# Shaping a minibinder for an HTH merR-type domain-containing protein

Our target was an HTH merR-type domain-containing protein from Chloroflexota.

Target sequence: MQQASELWDDPCYAIGVAAEMVSLHPQTLRRYEEFGLVVPARRAGRRRYSPRDIERLQHISSLSNELGLNLAGVEVIIRLNTRVDEMQAELEELRTDRMRQEAQIAALQAELCRRDAPAHTHREHAGAPAPVTVSGAIETPTQ

Starting binder sequence: MTAEEMARRIKEKVEEHGGDYEASDREIEEYAAEFRKLPPDEQKRQFGLLIRLLREEFGDSDAMSEFLARLFLALQRR

Computed backbone of the complex, before any changes:
Amino acid sequence: MQQASELWDDPCYAIGVAAEMVSLHPQTLRRYEEFGLVVPARRAGRRRYSPRDIERLQHISSLSNELGLNLAGVEVIIRLNTRVDEMQAELEELRTDRMRQEAQIAALQAELCRRDAPAHTHREHAGAPAPVTVSGAIETPTQ
Amino acid sequence: MTAEEMARRIKEKVEEHGGDYEASDREIEEYAAEFRKLPPDEQKRQFGLLIRLLREEFGDSDAMSEFLARLFLALQRR
Repeated sequence: MQQASELWDDPCYAIGVAAEMVSLHPQTLRRYEEFGLVVPARRAGRRRYSPRDIERLQHISSLSNELGLNLAGVEVIIRLNTRVDEMQAELEELRTDRMRQEAQIAALQAELCRRDAPAHTHREHAGAPAPVTVSGAIETPTQ
Repeated sequence: MTAEEMARRIKEKVEEHGGDYEASDREIEEYAAEFRKLPPDEQKRQFGLLIRLLREEFGDSDAMSEFLARLFLALQRR
């Protein structure tokens, strides 16, 4: 019924328990929330941390210890990592678009060669037009 | 072992101790070992189900939160 990822967001741990799980003081967890680094659910007016929240806190604690960063520094690093991920996704999208455009150019070039070849010789392959759709074969490239 | 079977065992333990069940470190490792028999994705699914089942049975008690915390950390260690 429920996906594993959805269940991992179920609120579970009180702030004191969560703090002990990650070896931090509860006040540190509240400061992390104020900075937006973790957003625990509220149940009956109390903070409840999910297993995913604990993993995030463990990651934040690891960054702080390894790099010797204060809270503002950790926030900057997480924000920069998010930006890098966004840039990498954009690059992959651009790579995919470039490959699609190259395929369209190749298809149009093949169509032009077929139209310019002597009418007899190119027809042995005419039963299957280039992979361009009928509408795509008529359309000029958006250059 | 499934989360439903483990929840049943924990409920039995709570009843045997008159509601004051506090699992030993050995018992926590035994529970963790049962979960480790499952593939990693299934471990998360079954543990998430266990959280839900125990919350339905015992509410948002601090004792149950502590039990689940100890089990979570045991699963991460090995």

Every structure and every effect on binding that I describe came from computation, and none was measured in an experiment.

## The close-fitting faces of helices 3 and 4

We began with A69G, in helix 4 of the binder, where alanine rested against the target's Tyr13 and Met21. This mutant ranked better and became the template, the design on which further replacements were made. Glycine only grazed those residues and target Val17, while binder Arg52 gained a contact with target Leu7. Perhaps even a methyl group had crowded this spot, and removing it let the binder settle more comfortably.

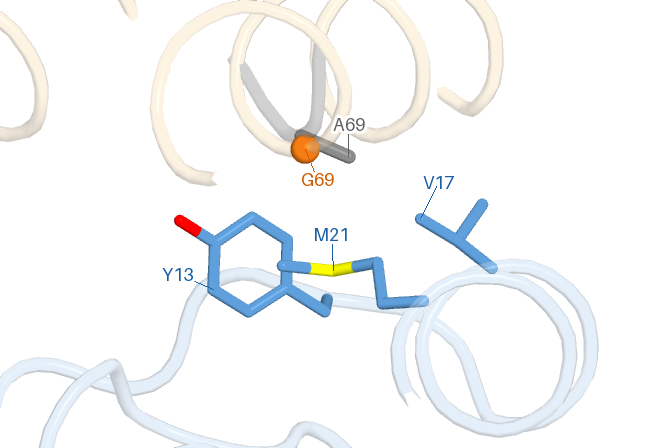
A69G beside target Tyr13, Val17 and Met21, with the old side chain in gray, the new residue in orange and target residues in blue. Only one of the repeated predictions is pictured each time, with dashes for its possible hydrogen bonds; the text follows the consensus of the predictions, so the two can differ.

In helix 3, G48L replaced a glycine that lightly brushed target Leu7 and Trp8. It ranked far worse than the template. The complex could not be modelled reliably, so I can only infer that the helix lay too close to the target to admit a leucine.

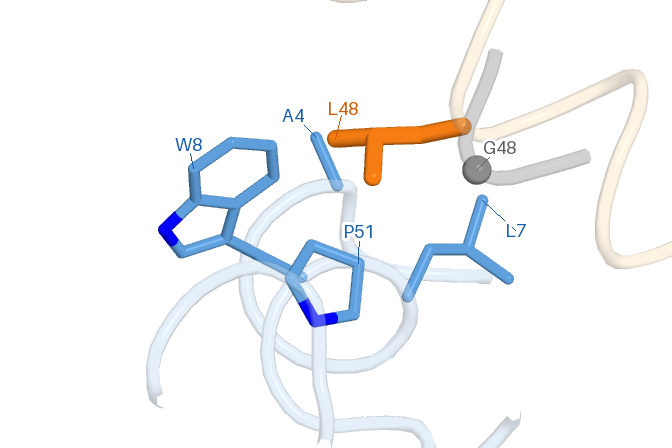
G48L with target Ala4, Leu7, Trp8 and Pro51.

Back in helix 4, L68E changed a leucine that lay against Cys12, in a target loop. The ranking fell steeply, and no dependable binding arrangement emerged. Glutamate is costly to take out of water, and putting its charge at a nonpolar contact was a plausible cause.

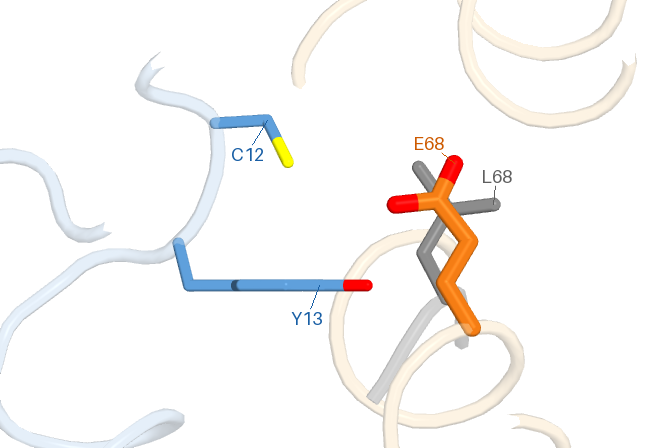
L68E beside target Cys12 and Tyr13.

One turn away, S65A removed a hydroxyl that hydrogen-bonded to the backbone of target Ala14. This mutant ranked far worse, and its placement on the target was uncertain. Since alanine is close to serine in size and generally suits helices, the lost hydrogen bond was the likely explanation. It may have fixed helix 4 in register with the target loop.

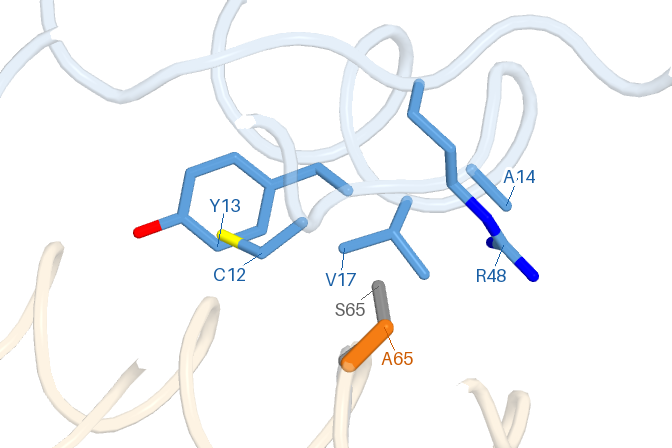
S65A among target Cys12, Tyr13, Ala14, Val17 and Arg48.

With F47Y, a hydroxyl was added to a helix 3 ring that leaned on target Trp8. The mutant ranked better, so the template now carried F47Y+A69G. Tyrosine kept the Trp8 contact and formed a hydrogen bond to target Tyr13. The gain probably came from reaching a polar partner without giving up aromatic packing.

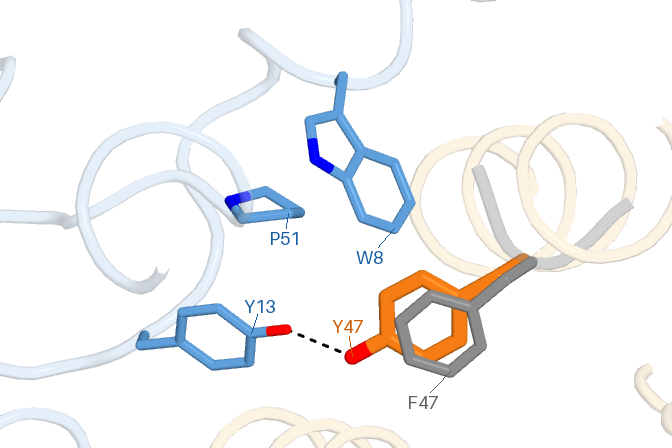
F47Y with target Trp8, Tyr13 and Pro51.

## Helix 1 and the nonpolar contacts

H17Q took us to helix 1, where the histidine had no persistent contact with the target. The ranking was essentially unchanged, and we kept the template. Glutamine found no lasting partner either, as you might expect for a position outside the interface.

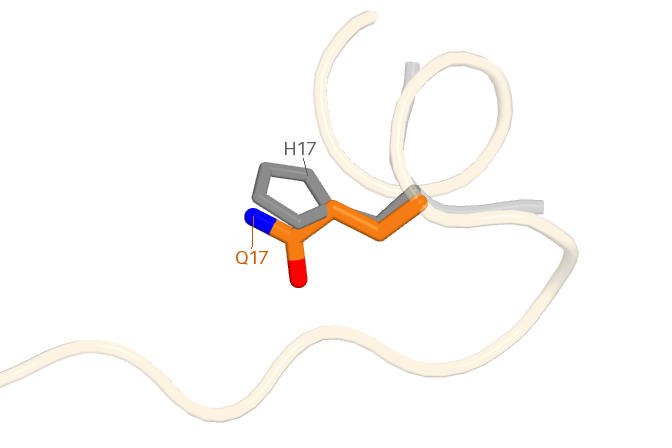
H17Q, with no target residue near enough to be drawn.

What about L49I, which exchanged a helix 3 leucine touching target Leu7 for its isomer? It ranked about level with the template and was not retained. Isoleucine only skimmed Leu7, which suggested that close packing from this position contributed little.

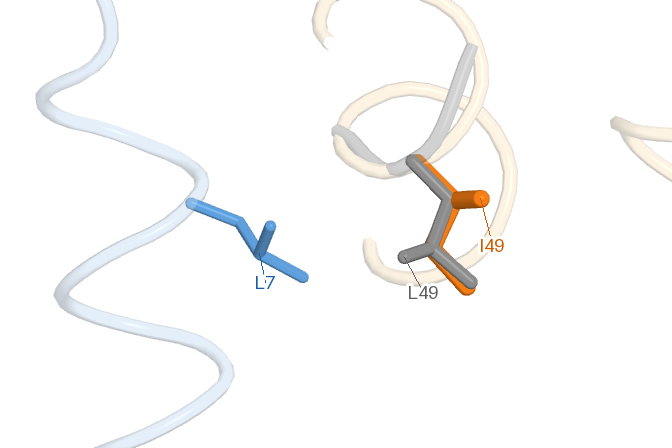
L49I beside target Leu7.

Two residues along, I51H replaced an isoleucine nestled against target Cys12 and Pro51. Here the ranking was far worse, with no trustworthy model of the complex. Histidine is flat and polar, and it presumably could neither fill the space as isoleucine had nor find partners for its ring nitrogens.

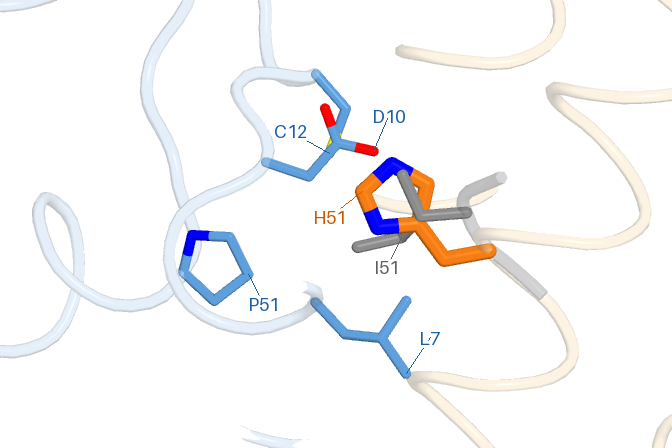
I51H with target Leu7, Asp10, Cys12 and Pro51.

L73W enlarged a helix 4 side chain that sat against target Met21. The mutant ranked worse. Tryptophan gave up Met21 for a glancing contact with target Glu20. Elsewhere, binder Lys44 lost its salt bridge to target Glu55, and binder Phe72 lost contact with target Pro51. I took this to mean that the bulky ring fitted poorly and shifted the neighbouring interface.

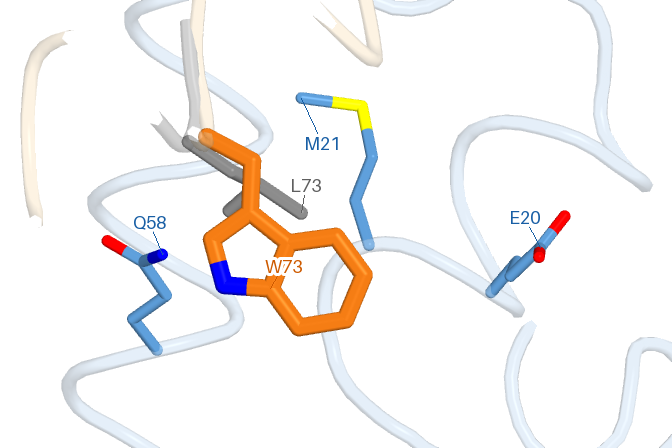
L73W near target Glu20, Met21 and Gln58.

Next door, F72M replaced a ring that lay among target Trp8, Met21, Pro51 and Ile54. It ranked about the same, leaving the template in place. Methionine held on to Trp8 and Met21 but not Pro51 or Ile54, and the bridge from binder Lys44 to target Glu55 disappeared. Those losses did not explain an unchanged ranking, though a flexible nonpolar chain may have covered the part of the patch that mattered most.

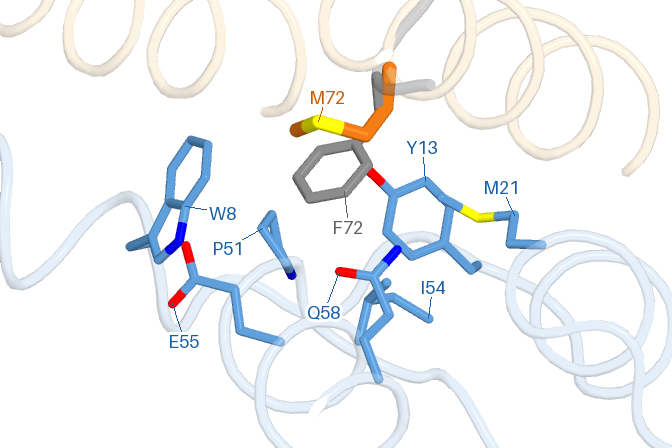
F72M among target Trp8, Tyr13, Met21, Pro51, Ile54, Glu55 and Gln58.

## Around target Trp8 and Tyr13

That brought us to binder Lys44 itself, in helix 3, which lay along target Trp8 while pairing with Glu55. The replacement was K44R, and the ranking hardly moved, so lysine stayed. Arginine preserved both interactions, and binder Tyr47 picked up a contact with target Pro51. However, the new side chain also approached the target's positively charged Arg52, so small gains and costs may have cancelled.

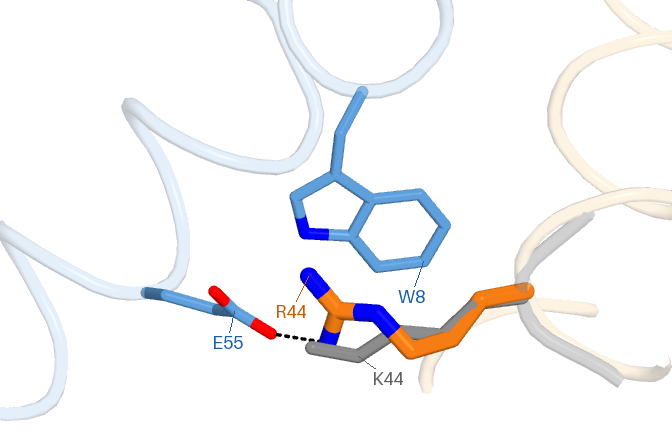
K44R with target Trp8 and Glu55.

G69D revisited the template's helix 4 glycine, which just reached target Tyr13, Val17 and Met21. This mutant ranked far worse and could not be placed on the target with confidence. Consider the series: glycine had ranked above alanine, and aspartate fell far below glycine. That order fitted a cramped, largely nonpolar site, where aspartate would add both bulk and a poorly solvated charge.

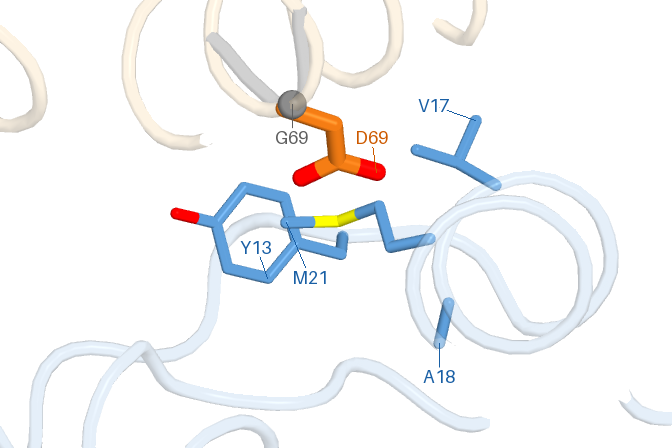
G69D laid onto the earlier design's pose, with target Tyr13, Val17, Ala18 and Met21.

In helix 3, G48Y put an aromatic ring in place of a glycine that, in this template, made only faint contact with target Leu7 and Asp10. The result was a far worse ranking. Tyrosine did press against target Leu7, Trp8 and Pro51, but binder Tyr47 and Phe72 both lost Trp8, and binder Leu68 lost target Cys12. Together with the leucine mutant, this suggested that a large side chain here wedged the surfaces apart. One residue's new contacts can come at the expense of the rest of the interface.

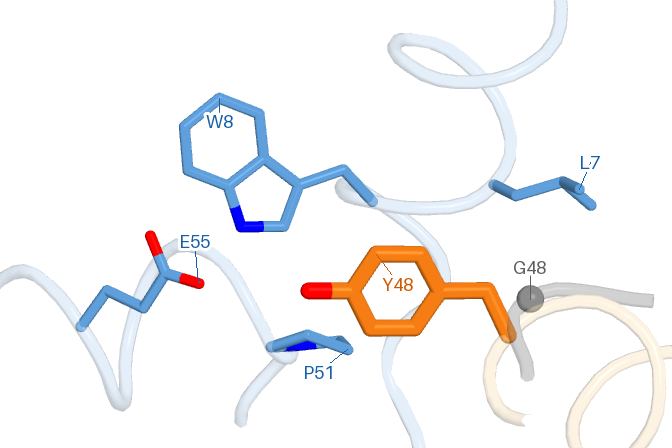
G48Y with target Leu7, Trp8, Pro51 and Glu55.

K44S shortened and neutralized the lysine that touched target Trp8 and bridged to Glu55. The mutant ranked on a par with the template, which we kept. Serine still contacted Trp8, although the salt bridge was gone. With lysine, arginine and serine all ranking alike, that charge pair seemed to add little, perhaps because water competed for both partners.

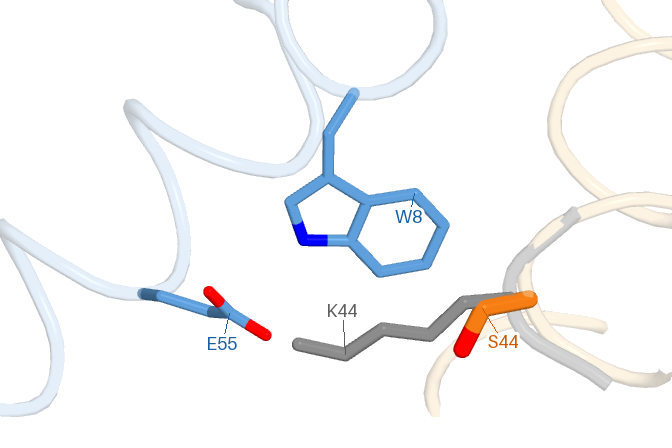
K44S beside target Trp8 and Glu55.

## Facing target Ala4 and Val17

R45Y changed the neighbouring helix 3 arginine, which rested on target Ala4. It made no appreciable difference to the ranking and was not carried forward. Tyrosine reached target Leu7 as well as Ala4, but extra packing near the target's amino terminus apparently brought little net benefit.

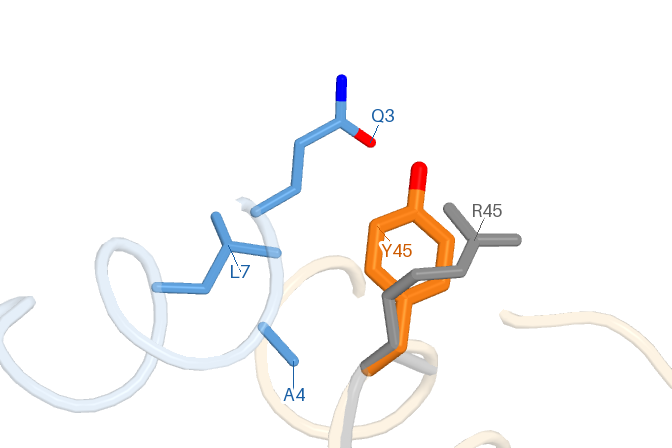
R45Y with target Gln3, Ala4 and Leu7.

In helix 4, E66G removed the side chain of a glutamate that had only slight contact with target Val17. The ranking held steady, and the template was unchanged. Glycine remained at the fringe of Val17. Unlike position 69, this site seemed to have no crowding to relieve.

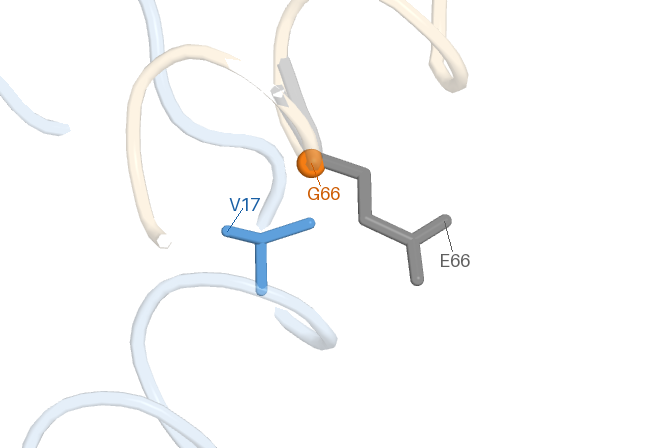
E66G beside target Val17.

E66I exchanged that same glutamate, with its light touch on target Val17, for a branched nonpolar residue. This mutant ranked about the same as the template and was set aside. Isoleucine also scarcely reached Val17, so the position probably engaged the target too little for its chemistry to matter.

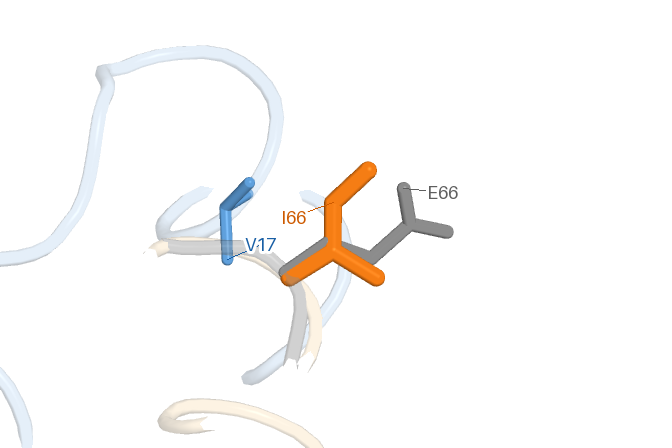
E66I beside target Val17.

## The interface as a whole

The best design overall was F47Y+A69G. It ranked far better than the starting binder, and its interface was predicted with confidence.

Final binder sequence: MTAEEMARRIKEKVEEHGGDYEASDREIEEYAAEFRKLPPDEQKRQYGLLIRLLREEFGDSDAMSEFLGRLFLALQRR

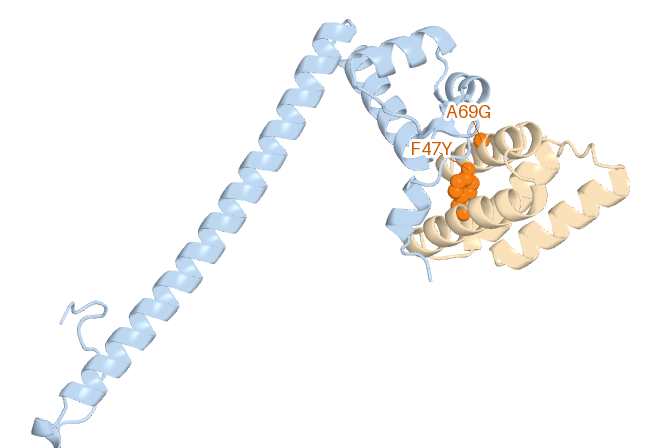
The whole final complex, with the target in pale blue, the binder in pale orange and the F47Y+A69G replacements as orange spheres.

So what did this target want from a binder? The predictions favored helices 3 and 4 lying close against it, with glycine at binder positions 48 and 69. Around these they favored nonpolar side chains of moderate size: Ile51 against target Cys12 and Pro51, Leu68 against Cys12, and Leu73 against Met21. At binder position 72, either phenylalanine or methionine served to cover target Trp8 and Met21.

They also favored well-placed hydroxyls. Binder Tyr47 combined packing against target Trp8 with a hydrogen bond to Tyr13, and binder Ser65 bonded to the backbone of target Cys12 and Ala14 in the final model. That model also paired binder Arg52 and Arg55 with target Asp10, binder Asp60 with target Arg43, binder Asp62 with target Arg48, and binder Gln76 with target Gln58, but no mutant tested those binder residues.

Binder positions 17, 44, 45, 49 and 66 tolerated the replacements tried. The things to avoid, as far as predicted binding went, were bulk at 48, negative charge at 68 or 69, a polar ring at 51, an oversized ring at 73, and loss of the hydroxyl at 65.